Fitting a nanobody to an ABM domain-containing protein

How does a binder cover a surface where oily side chains lie among amides and charges? It has to shield the hydrophobic groups from water while giving a partner to any polar group it buries. That is the problem at this site, made of helix, loop and strand, on an ABM domain-containing protein from Nitrososphaerota.

Target sequence: MNPDQLQWIVEFSIKRGKQAEFERLAKEISDIVRRSEPGARKYEWFLNKKENRCVVIESYDSSITGISHVNGEAIKRVFPEILKIAKITRFEVCGNPSQELVNQLADVDAIVYQFIGGFSR

Starting nanobody: QVQLVESGGGLVQAGGSLRLSCAASGSISKKFINGWYRQAPGKQRELVAVIILKGFPQYADSVEGRSTISSDNAKNTVYLQLSSLKPEDTAVYYCNAKFSEDDPTGSVDYYWGQGTQVTVSS

Every structure here, and the direction of every change in binding, is a computed prediction that no measurement has confirmed. Residues are numbered sequentially along each chain, not by an antibody scheme. Each variant adds a few swaps to the incumbent, the best nanobody so far, and is compared with it.

1. What happens with F56L in CDR2 and S100Y in CDR3? The variant scores far below the starting design. The binder's F56 originally rests against target I75, F79, P80 and L83, while the backbone of S100 hydrogen-bonds to target Q99 and N103. The variant cannot be placed reliably on the target, so its contacts are unknown. Leucine may cover the hydrophobic patch less fully than a phenyl ring, or tyrosine may be awkward to accommodate.

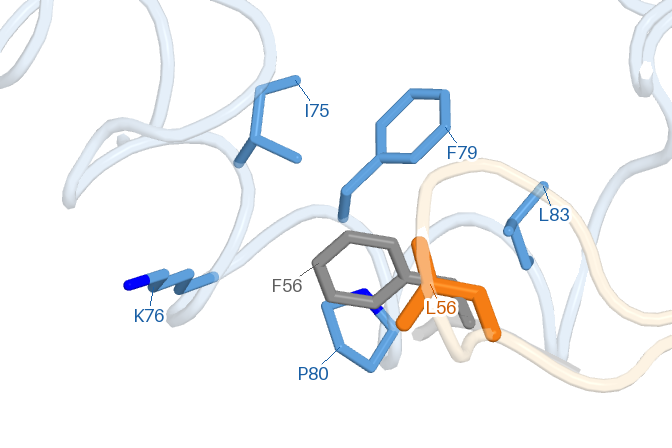
F56L beside target I75, F79, P80 and L83, with the old side chain gray, the new one orange and the target's residues blue. In every panel, a dashed line is a polar contact in that particular model; the description keeps to bonds found in a majority of the models.

2. How does the nanobody fare with I51P in CDR2 and S100D in CDR3? It scores far below the incumbent, with no dependable binding geometry. The binder's I51 only grazes target D107, so any harm from proline is probably structural, since it removes a backbone NH and restricts the chain. Aspartate adds a charge where the binder's backbone meets target Q99 and N103, which could also be costly.

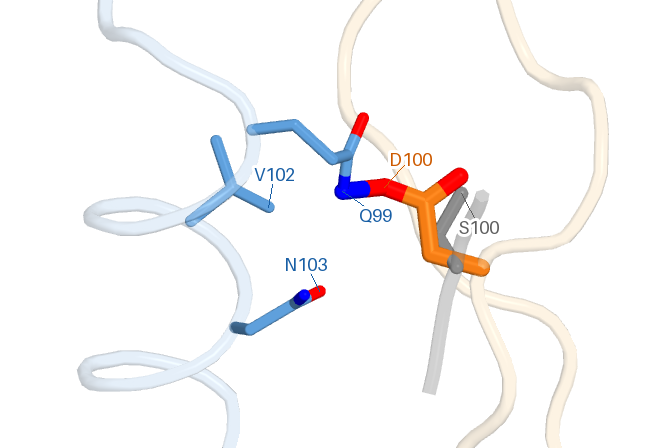
S100D with target Q99, V102 and N103.

3. What comes of K30N in CDR1 together with V108P in CDR3? This pair scores above the incumbent, and both swaps are carried forward. Binder position 30 has no lasting contact before or after. At binder position 108, valine only brushes target V102, N103 and A106, whereas proline settles against A106 and D109. Nearby, the binder's P104 now meets target V102, T105 hydrogen-bonds to target Q114, and G106 pairs backbone to backbone with target V112. Backbone hydrogen bonds from binder Y59 to target K87 and from binder D103 to target Q99 are lost. Proline plausibly holds CDR3 in a shape that reaches the target's strand, though it is not tested alone.

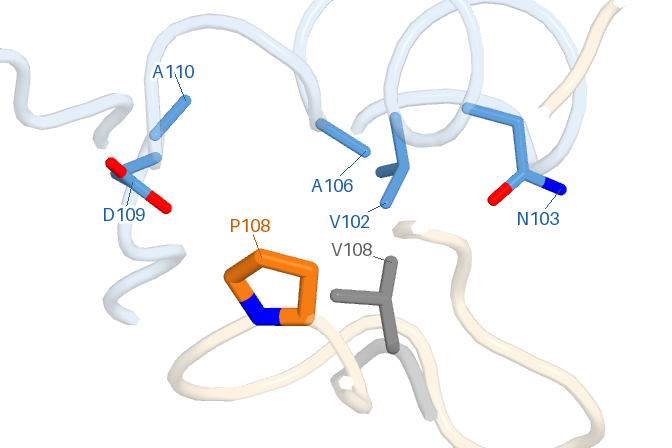
V108P among target V102, N103, A106 and D109.

4. Where do the CDR3 swaps S100W, S107D and Y110D leave the design? It scores below the incumbent. Tryptophan keeps the backbone bonds of serine and adds packing against target V102, N103, A106, A110 and V112. However, the binder's new D107 merely skims target I111, D110 loses the tyrosine's hydrogen bond to target D109, and P108 also parts from D109. Two more carboxylates near an acidic target loop may cost more than the extra packing returns.

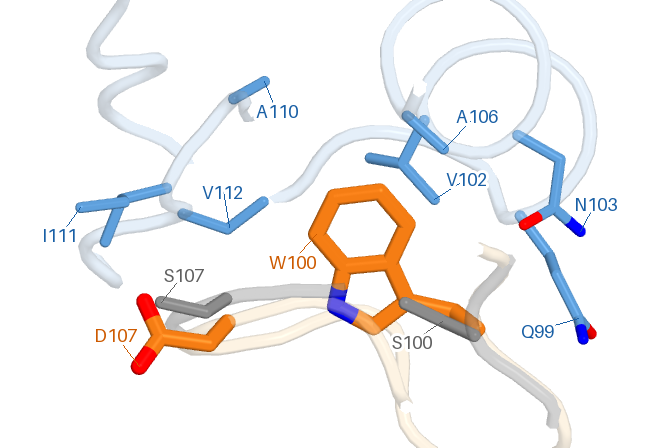
S100W and S107D with target Q99, V102, N103, A106, I111 and V112.

5. Do K54H in CDR2 and P104N in CDR3 make a difference? The variant scores about level with the incumbent, which stays. Histidine gives up the lysine's contact with target Q104 and its backbone bond to target D107. Asparagine touches target Q99 as well as V102. Binder E101 gains a backbone bond to target Q99, while binder T105 loses its bond to target Q114. These gains and losses may cancel, or each may matter little.

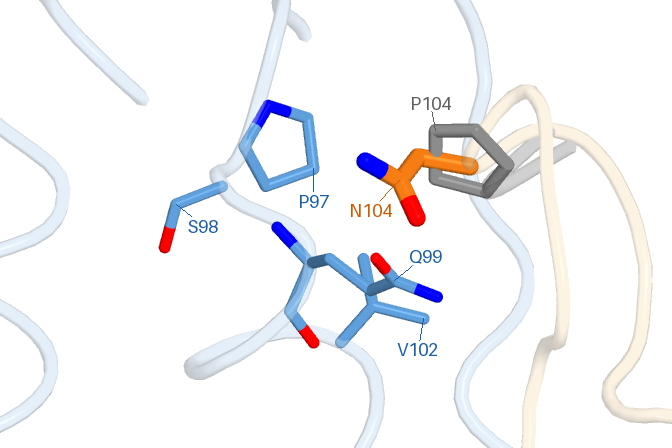
P104N near target P97, S98, Q99 and V102.

6. What follows from Q58L in CDR2 with T105I, G106V and Y110L in CDR3? The result scores far below the incumbent. Binder L58 makes firmer contact with target L83, and V106 preserves the backbone pairing with target V112. But isoleucine cannot replace the threonine's hydrogen bond to target Q114, and target D109 loses both its bond to binder Y110 and its packing with K98 and P108. Hydrophobic groups may be a poor match for these polar partners, although no single swap can be blamed.

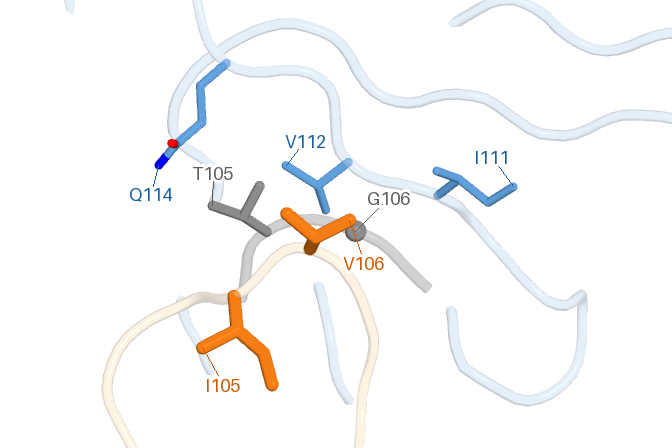
G106V and T105I alongside target I111, V112 and Q114.

7. And I51K, I52H and K54S in CDR2, plus F99L in CDR3? Together they score far below the incumbent, and no trustworthy complex emerges. Beforehand, binder I52 nestles against target F79, L83 and V108, K54 contacts target Q104 and D107, and I51 and F99 make only glancing contact. Polar histidine in a hydrophobic patch is one plausible cause, and a charge at position 51 disturbing the nanobody's own packing is another.

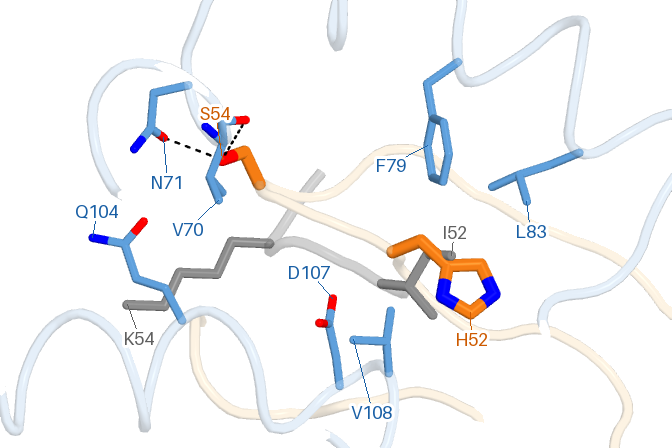
I52H and K54S with target F79, L83, Q104, D107 and V108.

8. What is the effect of N34Y in CDR1 with F99Q, S100N and D102N in CDR3? This variant scores far below the incumbent. Of the four original residues, only S100 is firmly engaged, through its backbone bonds to target Q99 and N103. Binder N34 lightly touches target D107, F99 target N103 and A106, and D102 target Q99. The variant's placement is too uncertain for contacts to explain the drop.

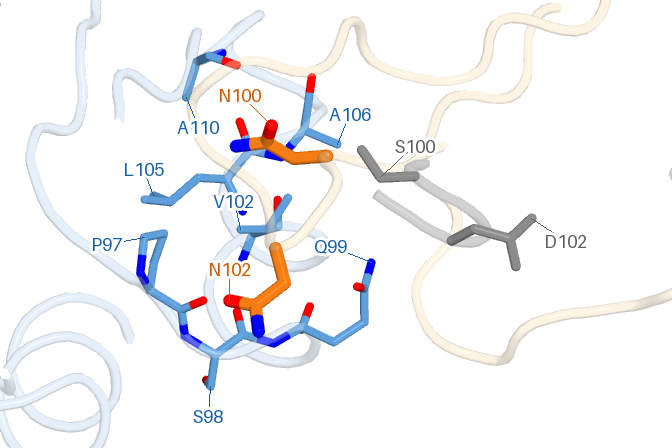
S100N and D102N near target Q99, V102 and A106, with the variant laid onto the earlier design's pose.

9. How do D102V, T105S, G106N and P108S, all in CDR3, compare? They score far below the incumbent. The new valine lies against target Q99 and V102, but the other three positions let go of target Q114, V112, A106 and D109. Binder S100 also loses its bond to target N103, and new contacts elsewhere with target K87 and D107 do not compensate. Glycine permits unusual backbone angles and proline restricts them, so replacing both may undo the shape that fits the target's strand.

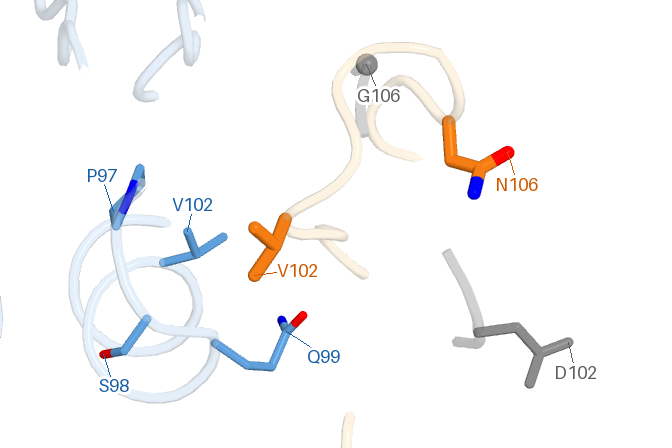
D102V and G106N with target P97, S98, Q99 and V102, the old binder laid onto the new pose.

10. What about K54F in CDR2 and P104M in CDR3? The variant scores roughly even with the incumbent and is not kept. Phenylalanine finds no stable partner where lysine meets target Q104 and D107, while methionine reaches target Q99 in addition to V102. This echoes the histidine and asparagine variant with quite different chemistry, suggesting that both binder positions are tolerant.

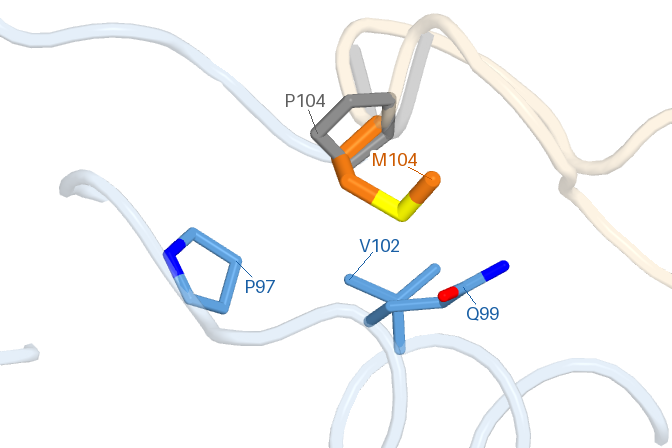
P104M beside target P97, Q99 and V102.

11. What do K98M and P108F do in CDR3? The design scores far below the incumbent. Binder K98 and P108 both lean on target A106 and D109, and the lysine forms a salt bridge with D109. After the swaps the nanobody docks differently, with M98 on target L83 and F108 on target A86 and K87. Losing the charge pair, the compact proline ring or both probably unseats the original arrangement.

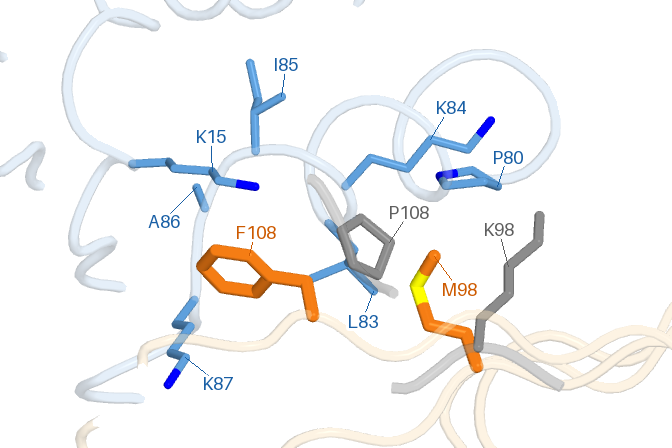
P108F and K98M near target L83, A86 and K87, with the old binder laid onto the new pose.

12. How do K54S and G55R in CDR2 combine with Y110K in CDR3? The variant scores above the incumbent and replaces it, with all three swaps retained. Serine drops the contact with target Q104 but keeps the backbone bond to target D107. Arginine hydrogen-bonds to the backbone of target V70, where glycine has no regular contact. Binder K110 only grazes target D109, so the tyrosine's hydrogen bond appears dispensable. The gain may come from the arginine's reach, from a positive charge near that aspartate, or from both.

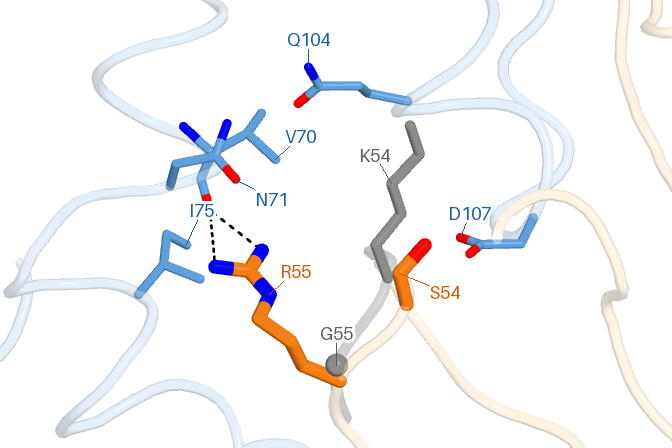
K54S and G55R with target V70, N71, Q104 and D107.

13. What if CDR3 takes F99R, D102E, G106L and S107P? It scores below the incumbent. None of the new residues holds on to the target. Gone are the packing of binder F99 on target N103, the backbone pairing of G106 with target V112, and the bond from S100 to target Q99. The binder gains contacts elsewhere, including a salt bridge from framework D61 to target K15, but these seem not to make up for a looser CDR3.

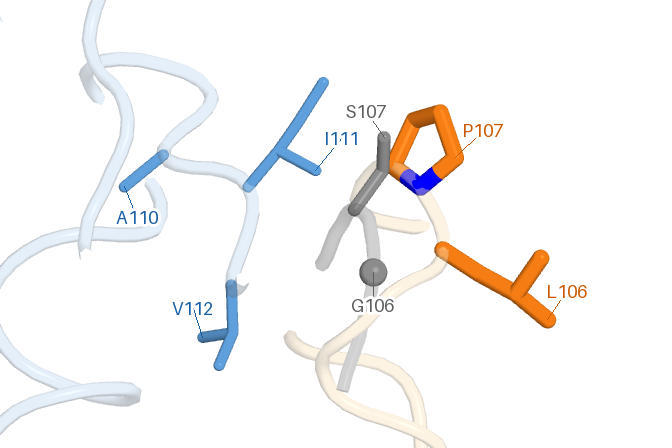
G106L and S107P beside target A110, I111 and V112.

14. Where does N34E in CDR1, paired with F99L in CDR3, stand? The pair scores far below the incumbent. Binder N34 now sits against target D107, whereas glutamate hardly touches it, perhaps because the like charges repel. Leucine loses the ring's contact with target N103, and CDR3 also gives up its hydrogen bonds to target V112 and Q114. Either swap could be responsible.

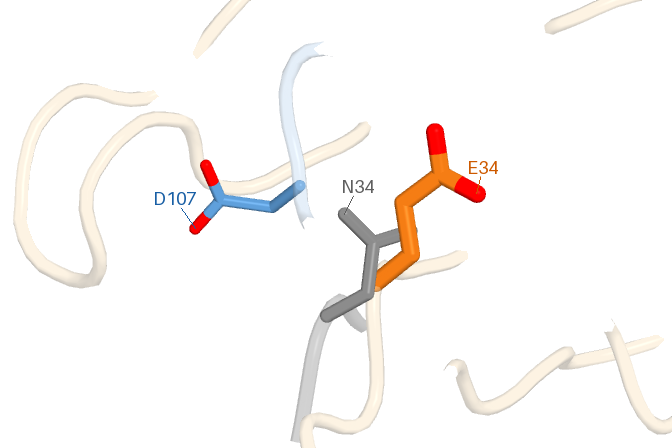
N34E next to target D107.

15. What results from F32K in CDR1, I51Y and I52L in CDR2, and S107P in CDR3? This combination scores above the incumbent, and all four swaps are kept. Proline packs against target I111, which serine only brushes. Leucine preserves the hydrophobic contacts with target L83 and V108, and tyrosine, like isoleucine, just skims target D107. Binder position 32 loses its contact with target N103, and Q58 its contact with target L83. A stiffer CDR3 resting on I111 may explain the gain, but S107P also appears in a losing variant that replaces G106, so any benefit probably depends on its neighbours.

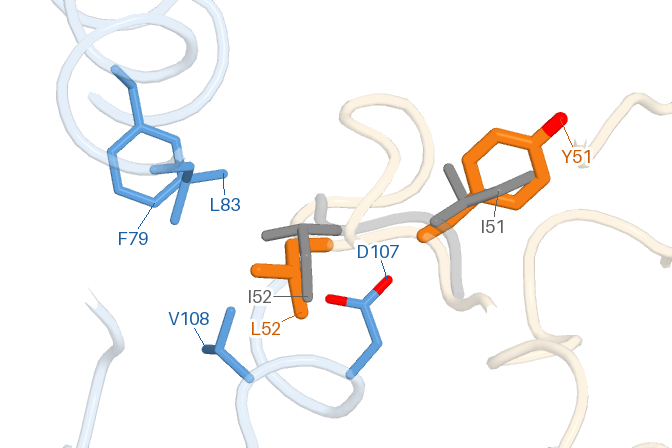
I52L and I51Y with target F79, L83, D107 and V108.

This last variant is the best overall and scores far above the start in predicted binding. It carries K30N, F32K, I51Y, I52L, K54S, G55R, S107P, V108P and Y110K, and its interface is modelled with confidence.

Final nanobody: QVQLVESGGGLVQAGGSLRLSCAASGSISNKKINGWYRQAPGKQRELVAVYLLSRFPQYADSVEGRSTISSDNAKNTVYLQLSSLKPEDTAVYYCNAKFSEDDPTGPPDKYWGQGTQVTVSS

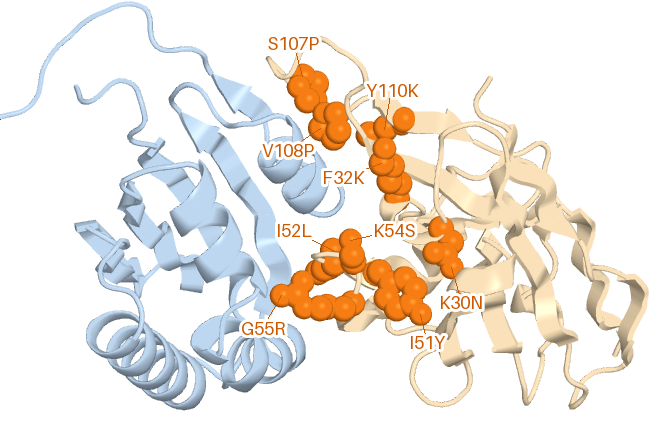
The whole final complex, with the target pale blue, the binder pale orange and the side chains that differ from the start as orange spheres.

So what does this target want from a binder? In CDR2, the predictions favor hydrophobic side chains at L52, L53 and F56, covering target V70, I75, F79, P80, L83 and V108. Polar bonds border that patch: the backbones of binder L53 and S54 engage target D107, and the long R55 reaches the backbone of target V70.

In CDR3, they favor a positive K98 opposite target D109, a small S100 with its backbone bonded to target Q99 and N103, and a glycine followed by two prolines at 106 to 108. That segment pairs with the backbone of target V112 and rests on target I111, A106 and D109. Binder positions 54 and 104 appear to accept varied side chains.

The predictions disfavor new acidic residues near target D107 and D109, a polar residue at binder position 52, and replacing binder N34, F56, K98, F99, S100, T105, G106 or P108. Because every variant combines several swaps, these cautions are inferences from combinations.